# Mutations in a minibinder against Clostridium botulinum PyrR

Target sequence, from the bifunctional protein PyrR: MELKSTLLDDKAIKRTLIRISHEIIERNKGIEDIVLIGIKRRGYPLAQRIAEHIEGIEGSKVDVGYVDITLYRDDLTIVEKDPTVKSIDIETTIKDKKVILVDDVLYTCRTVRAAIDAVMDLDRPEGIQLAVLIDRGHKELPIRADYVGKNIPTSKNEVIKVMLNEIDGEDSVKIYDSIN

Starting sequence of the 72-residue minibinder: HDDDDAEDARRGGPFIRLRVQGFDVRFFPDGVSFDPERVRRRLRAMPPDQARRIERFVLRQARRFLERVRQQ

This is the structural model for those sequences.
């Protein structure tokens, strides 16, 4: 893969997550009964950062959990079979709550659909919203993010990589060409 | 919790961990690990329909996990 450019640096990611935090508060008219659920790997630290920003703005804590969705794996490629839950950590009740799923990149919507299924299997929330840092297009399902950091139209030969300090030791969003 | 994570690492195999509303269930290729008294107390302490939904969720994930293990 060949690096094309850096789409967001650390300061841009921070500003973007603060904006998303304000949008969440405004659209839900406060933070009553909100639960953030990060889609691992990188959706979880994003959800934690959003919860911290919301706490700083509103003065109250927001519950955060996660779900880890595993695509069926085969040798060196990811094979698209029924995604399954590898792990889940949701200690608060979600019944009649506003669940906000958080992911790093929205692409085909297959992982998001699996996360929605897991939430609905567990209990019935009041509703499910979706926040993503990057929407790169090419959705294959009628699922749209309610909160988007940056819309980056891509070709199918491009790869977006989100890097977060908690996992990767740096904050950046980069776009690569999948050459050859 | 730290002891549980160390045991999971020592087994080295694939597992699923479900931590929901006070339940903590782990599935390994060779078995399942959970505290039956904690599960019983939690099921008795919640509304019956919620208890049934969580039980069905756990059983469904267990079936999917076992199918994946057999396919490997």
């Amino acid at each position: 893969m060949e690096l094309k450019s850096t789409l967001l640096d650390d300061k841009a990611i921070k500003r973007t997550l603060i904006r998303i935090s304000h949008e969440i508060i405004e659209r839900n008219k406060g933070i009553e009964d909100i639960v953030l659920i990060g889609i691992k790997r990188r959706g979880y630290p994003l959800a934690q950062r959003i919860a911290e920003h919301i706490e700083g703005i509103e003065g109250s804590k927001v519950d955060v959990g996660y779900v880890d969705i595993t695509l069926y794996r085969d040798d060196l490629t990811i094979v698209e079979k029924d995604p399954t839950v590898k792990s889940i950590d949701i200690e608060t009740t979600i019944k009649d709550k506003k669940v906000i799923l958080v992911d790093d990149v929205l692409y085909t919507c297959r992982t998001v659909r699996a996360a929605i299924d897991a939430v609905m299997d567990l209990d019935r929330p009041e509703g499910i919203q979706l926040a993503v840092l990057i929407d790169r297009g090419h959705k294959e399902l009628p699922i749209r993010a309610d909160y988007v950091g940056k819309n980056i139209p891509t070709s199918k030969n491009e790869v977006i990589k989100v890097m977060l300090n908690e996992i990767d030791g740096e904050d950046s969003v980069k776009i690569y060409d999948s050459i050859n | 919790h730290d002891d549980d994570d160390a045991e999971d690492a020592r087994r080295g195999g694939p597992f699923i961990r479900l931590r929901v509303q006070g339940f903590d269930v782990r599935f390994f290729p060779d078995g399942v690990s959970f505290d039956p008294e904690r599960v019983r107390r939690r099921l008795r302490a919640m509304p019956p329909d919620q208890a049934r939904r969580i039980e069905r969720f756990v059983l469904r994930q267990a079936r999917r996990f076992l199918e994946r293990v057999r396919q490997q």

The site comprised a target strand from Thr84 to Ile90, nearby loops, and a helical patch containing Asp121 and Leu122. The binder's first strand paired with the target strand through backbone hydrogen bonds, while its third helix lay against the helical patch. All structures were computer models, and effects on binding were predicted from them rather than measured.

## Round 1: Arg53Asn

With Arg53Asn, predicted binding stayed about level with the starting design, which remained the current lead. Arg53, in the third helix, had formed a salt bridge with target Asp123, whereas the shorter, neutral asparagine only grazed target Leu122 and Asp123. That bridge appeared dispensable.

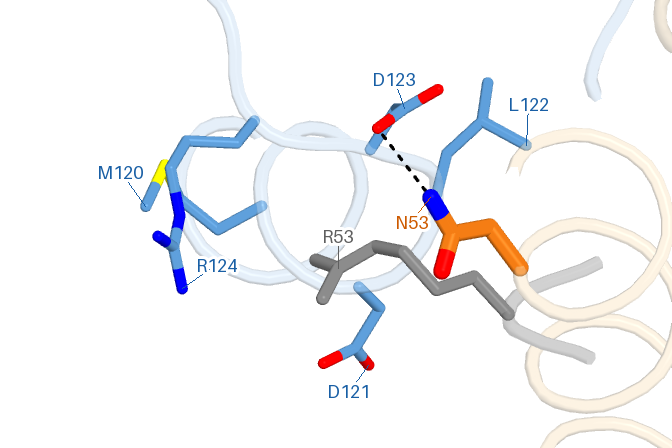
Arg53Asn near target Leu122 and Asp123, with the old side chain gray, the new one orange and target residues blue. Dashes in these pictures mark polar contacts in a single prediction; some don't hold up in repeat predictions, and the text doesn't count them.

## Round 2: Leu18Ile and Leu59Glu

Following Leu18Ile and Leu59Glu, predicted binding was essentially unaltered, and the pair was not kept. In the first strand, isoleucine rested against target Ile88 as leucine had, consistent with their similar size and hydrophobicity. Position 59, in the third helix, made no lasting target contact in either form, although binder Arg68 gained one with target Tyr72.

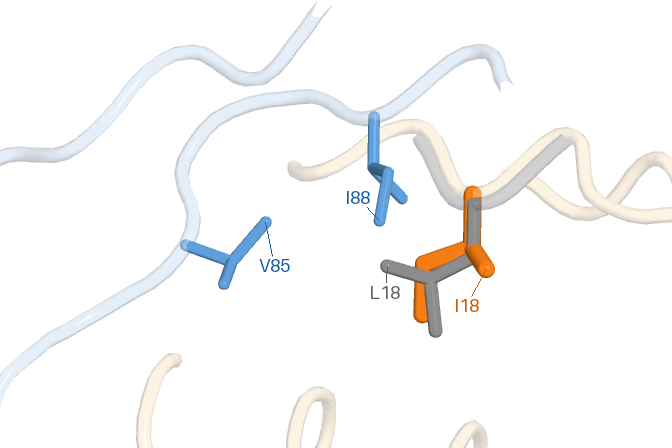
Leu18Ile beside target Val85 and Ile88.

## Round 3: Arg17Met

The Arg17Met variant was predicted to be a far looser binder than the current lead. Arg17, in the first strand, had made backbone hydrogen bonds with target Lys86 and Ile88, and the variant could not be placed reliably on the target. Methionine can form the same backbone bonds, so these contacts did not explain the loss.

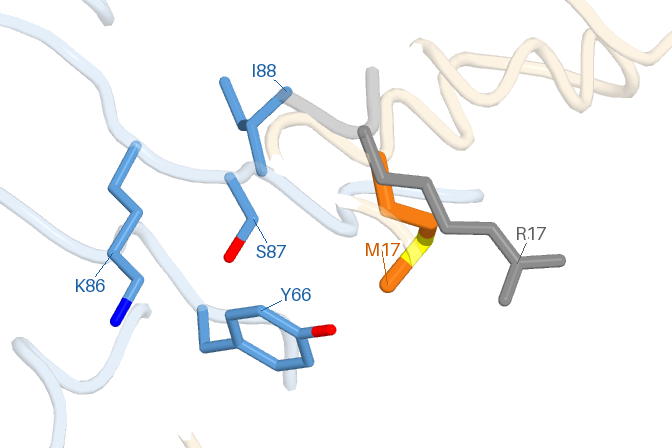
Arg17Met with target Tyr66, Lys86, Ser87 and Ile88.

## Round 4: Arg17Pro and Arg64Ala

The sequence containing Arg17Pro and Arg64Ala was predicted to bind more loosely, and its bound position was uncertain. Proline lacks the amide hydrogen used in strand pairing and may have disrupted the bonds to target Lys86 and Ile88. Arg64, in the third helix, had only brushed target Asp121, but its contribution was not isolated.

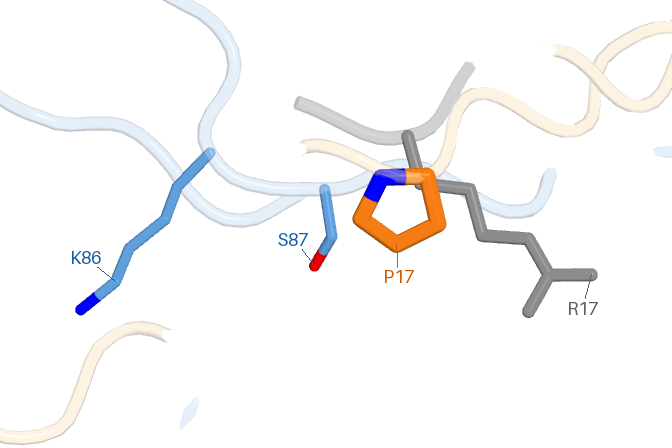
Arg17Pro opposite target Lys86 and Ser87.

## Round 5: Arg17Lys and Arg19Trp

Following Arg17Lys and Arg19Trp, the target was expected to be bound far less well, and no dependable complex emerged. Binder Arg19 had paired its backbone with target Ile88 and Ile90 and formed salt bridges with target Asp89 and Glu91. Lysine preserved the charge at position 17, but bulky, neutral tryptophan could not replace those bridges. Either mutation may have contributed.

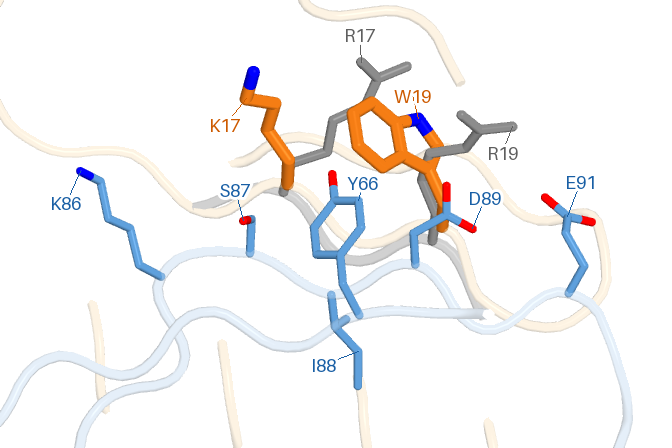
Arg19Trp and Arg17Lys along target Lys86, Ile88, Asp89 and Glu91.

## Round 6: Arg19Asp and Arg60Ala

Predicted binding after Arg19Asp and Arg60Ala was far weaker, with no well-defined binding mode. Aspartate would probably be repelled by target Asp89 and Glu91. Alanine also removed the third-helix charge that had paired with target Asp121, and this round could not separate the effects.

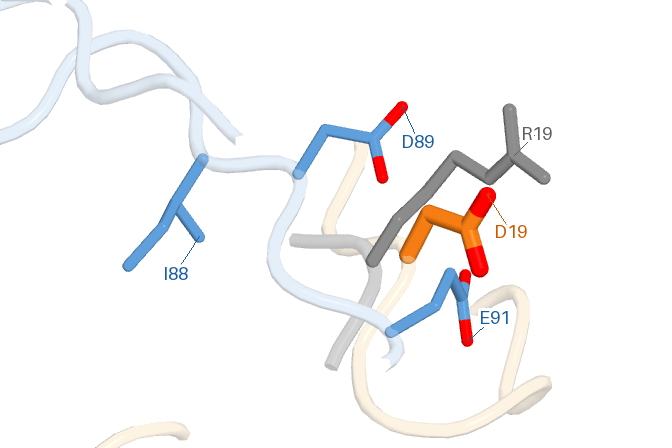
Arg19Asp, laid onto the earlier design's pose, near target Ile88, Asp89 and Glu91.

## Round 7: Arg17Lys and Arg19Glu

With Arg17Lys and Arg19Glu, predicted binding deteriorated sharply relative to the current lead. The new contacts could not be established, but glutamate reversed a charge that had complemented target Asp89 and Glu91. Repulsion was again plausible, although Arg17Lys was never examined alone.

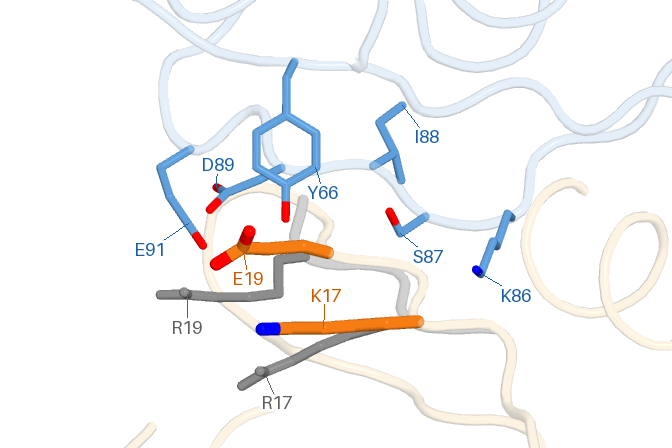
Arg19Glu and Arg17Lys, laid onto the earlier design's pose, near target Lys86, Asp89 and Glu91.

## Round 8: Arg19Tyr and Val20Tyr

Following Arg19Tyr and Val20Tyr, computed binding was greatly reduced, and the binder had no settled placement. Val20, in the first strand, had nestled against target Ile88 and Leu122. Tyrosine may have crowded that hydrophobic spot, while its neighbour at position 19 lost the ability to form salt bridges.

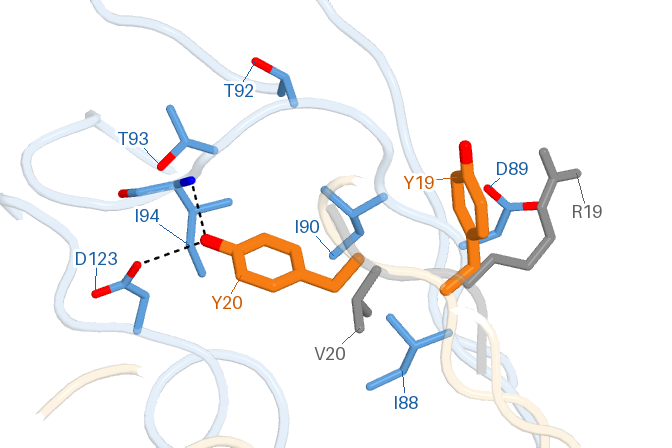
Arg19Tyr and Val20Tyr beside target Ile88, Asp89 and Ile90.

## Round 9: Leu18Trp and Phe57Gln

The Leu18Trp and Phe57Gln variant was modelled as a far looser binder and gave no trustworthy pose. Binder Leu18 and Phe57 had both met target Ile88, with Phe57 also reaching from the third helix to target Asp121 and Leu122. Extra bulk at position 18, polarity at position 57, or both may have spoiled this cluster.

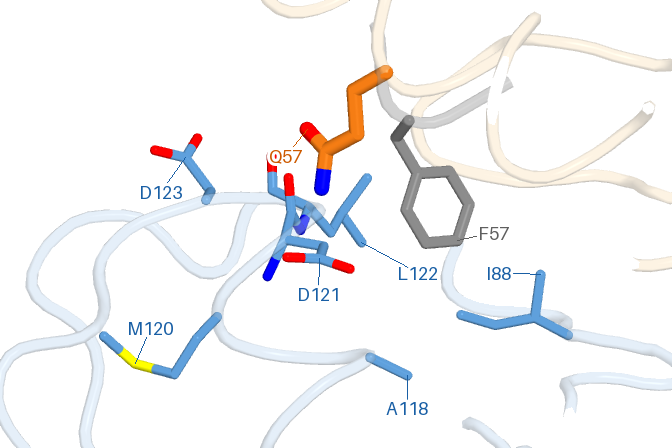
Phe57Gln, laid onto the earlier design's pose, near target Ile88, Asp121 and Leu122.

## Round 10: Gln21Lys

The sequence containing Gln21Lys was predicted to bind much more loosely, with no reliable bound arrangement. Gln21, in the loop after the first strand, had made a backbone hydrogen bond with target Ile90 and leaned on target Thr93. A longer, charged side chain may have fitted poorly there, despite the acidic residues nearby.

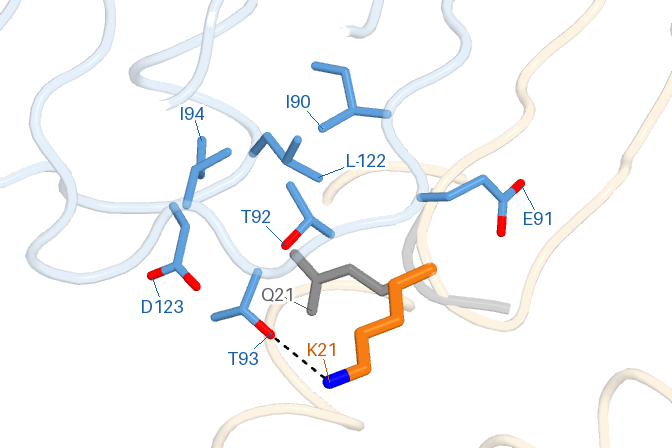
Gln21Lys among target Ile90, Glu91, Thr92 and Thr93.

## Round 11: Ile16Leu

Following Ile16Leu, the target was expected to be bound better, and the variant became the current lead. In the first strand, isoleucine had contacted target Lys86, while leucine reached target Val85 as well. Moving the side-chain branch outward probably improved the hydrophobic fit. Binder Arg68 also gained contact with target Tyr72.

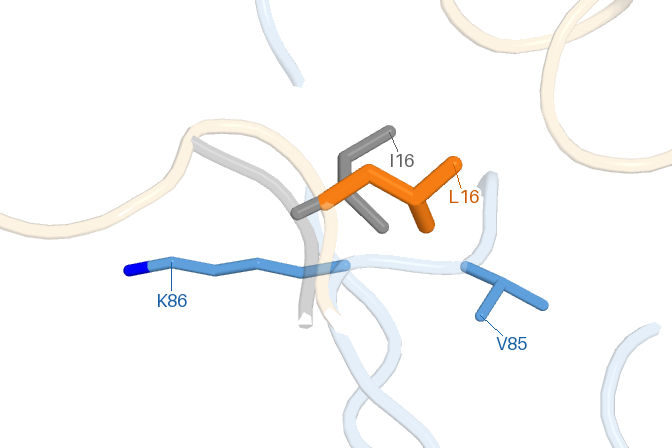
Ile16Leu beside target Val85 and Lys86.

## Round 12: Gln21Asn and Phe57Val

Predicted binding after Gln21Asn and Phe57Val was far weaker, and the complex was poorly defined. Both mutations shortened interface side chains. Asparagine may have fallen short of target Thr93, and valine may have left a gap over target Ile88 and Leu122, but neither effect was isolated.

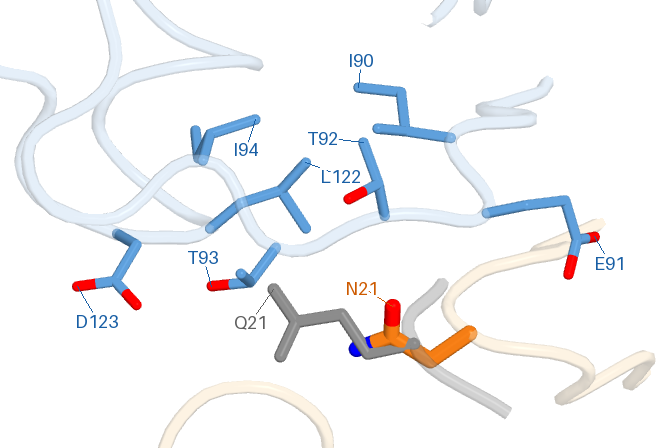
Gln21Asn near target Ile90, Thr92 and Thr93.

## Round 13: Glu55Leu and Ala62Gly

With Glu55Leu and Ala62Gly, predicted binding improved on the current lead, and both were carried forward. Neither third-helix position touched the target consistently before or after, so the contacts did not explain the gain. An indirect effect on the helix was possible.

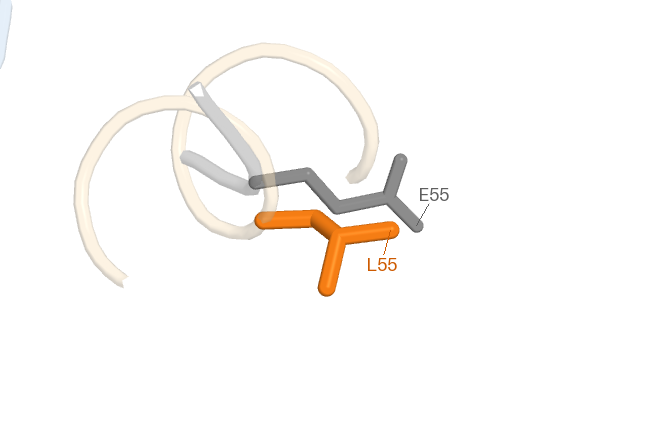
Glu55Leu, with no target residue close enough to be drawn.

## Round 14: Arg19Leu

Following Arg19Leu, predicted binding was reduced. Leucine kept the backbone bonds to target Ile88 and Ile90 and lay against target Asp89 and Glu91, but the salt bridges disappeared and the binder shifted. This single mutation suggested that strand pairing and packing could not substitute for the positive charge.

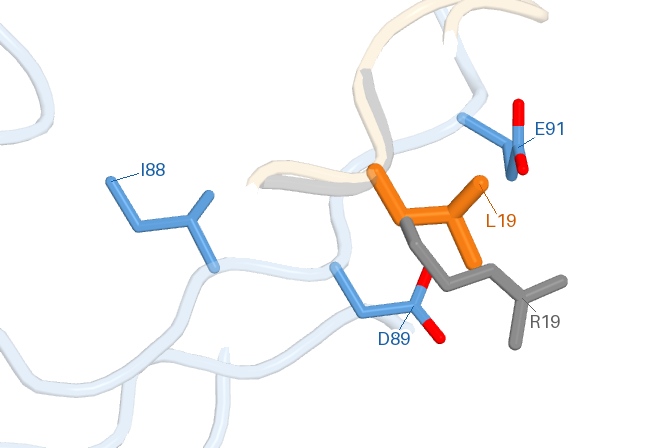
Arg19Leu with target Ile88, Asp89 and Glu91.

## Round 15: Leu18Ile and Phe23Val

The Leu18Ile and Phe23Val variant was predicted to be a tighter binder and became the current lead. Position 18 stayed against target Ile88, and position 23, in the second strand, remained without steady target contact. Binder Val20 regained contact with target Ile88, and binder Gln21 reached target Thr92. Hydrogen bonds from Gln21 to target Glu91 and from binder Arg68 to target Val85 were lost.

Leu18Ile had brought no gain alongside Leu59Glu, so its partner mutation seemed to matter, although Phe23Val was never tested alone.

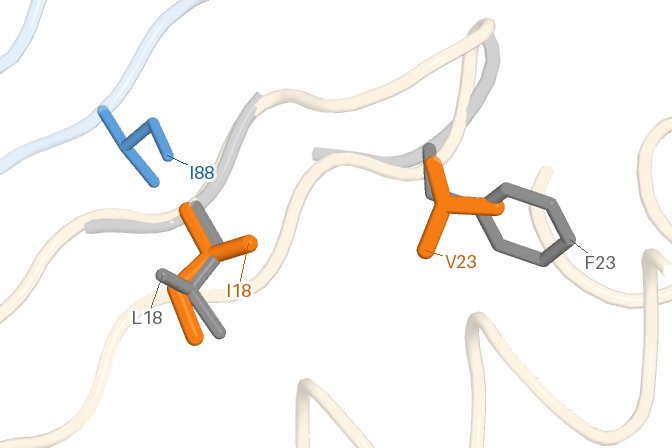
Leu18Ile and Phe23Val with target Ile88.

## Round 16: Arg60Asn

The sequence containing Arg60Asn was predicted to bind about as tightly as the current lead and was not kept. Asparagine gave up the salt bridge with target Asp121 and scarcely reached that residue. As at position 53, the ion pair apparently added little, perhaps because water competed for its charges.

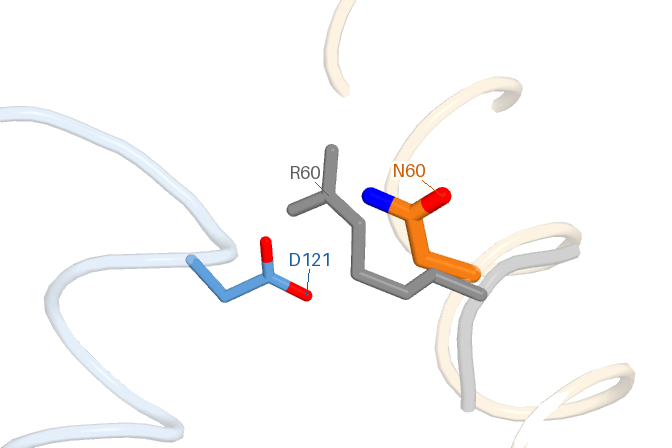
Arg60Asn beside target Asp121.

## Round 17: Gln50Met and Phe57Asp

Following Gln50Met and Phe57Asp, the target was expected to be bound far less well. In the third helix, Met50 settled against target Thr93, which glutamine had only skimmed. Asp57 still met target Asp121 and Leu122 but lost target Ile88. The binder shifted, its Ile18 and Val20 also left Ile88, and its Gly22 lost a hydrogen bond to target Glu91. A negative charge in the hydrophobic cluster, beside Asp121, was the likelier cause, though it was not isolated.

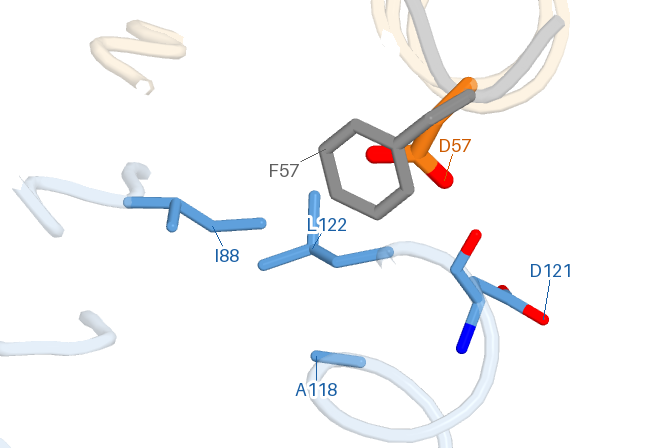
Phe57Asp among target Ile88, Ala118, Asp121 and Leu122.

## Round 18: Phe57Ala and Arg68Glu

Predicted binding after Phe57Ala and Arg68Glu was far weaker. Alanine still touched target Asp121 but lost target Ile88 and Leu122. Further along the third helix, position 68 exchanged contacts with target Asp82 and Thr84 for a hydrogen bond to target Tyr72 and a salt bridge with target Lys81.

Binder Arg19 and Gln21 gained bonds to target Glu91, while binder Val20 parted from target Ile88 and binder Gln61 lost its hydrogen bond to target Asp121. The new polar contacts apparently could not offset the lost hydrophobic packing.

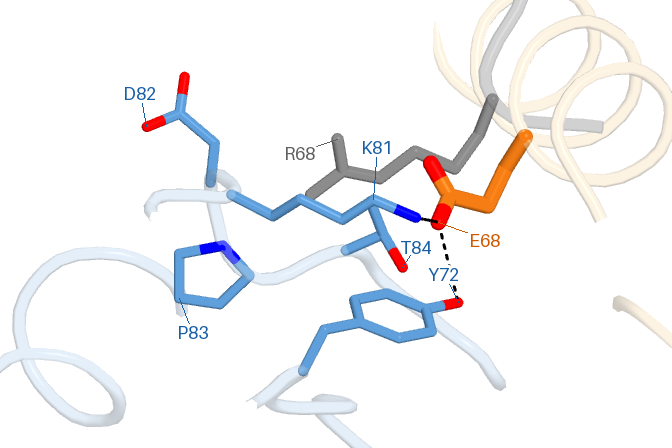
Arg68Glu near target Tyr72, Lys81, Asp82 and Thr84.

## The final design and the target's preferences

The best design in the series carried Ile16Leu, Leu18Ile, Phe23Val, Glu55Leu and Ala62Gly. Its interface was modelled with confidence, and its predicted binding was far better than that of the start.

Final sequence: HDDDDAEDARRGGPFLRIRVQGVDVRFFPDGVSFDPERVRRRLRAMPPDQARRILRFVLRQGRRFLERVRQQ

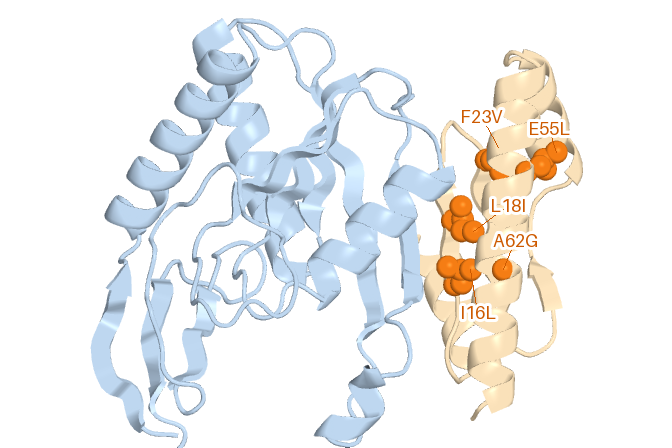
The final complex, with the target pale blue, the binder pale orange and side chains that differ from the start as orange spheres.

The predictions favored a binder whose backbone at positions 17, 19 and 21 paired with target Lys86, Ile88 and Ile90. Around that pairing, they favored binder Leu16 against target Val85 and Lys86, aliphatic side chains at positions 18 and 20 against target Ile88, and binder Phe57 spanning target Ile88 and Leu122. Every replacement of Phe57 fared far worse, although each came with another mutation.

Among the binder's polar residues, the predictions favored Arg19 facing target Asp89, Gln21 beside target Thr92 and Thr93, and Arg17 for reasons the contacts left unclear. Arg53 and Arg60 each tolerated asparagine. The predictions argued against methionine or proline at position 17, neutral or acidic residues at 19 and lysine at 21. On the evidence of paired mutations, they also argued against large aromatics at 18 or 20 and small or polar residues at 57.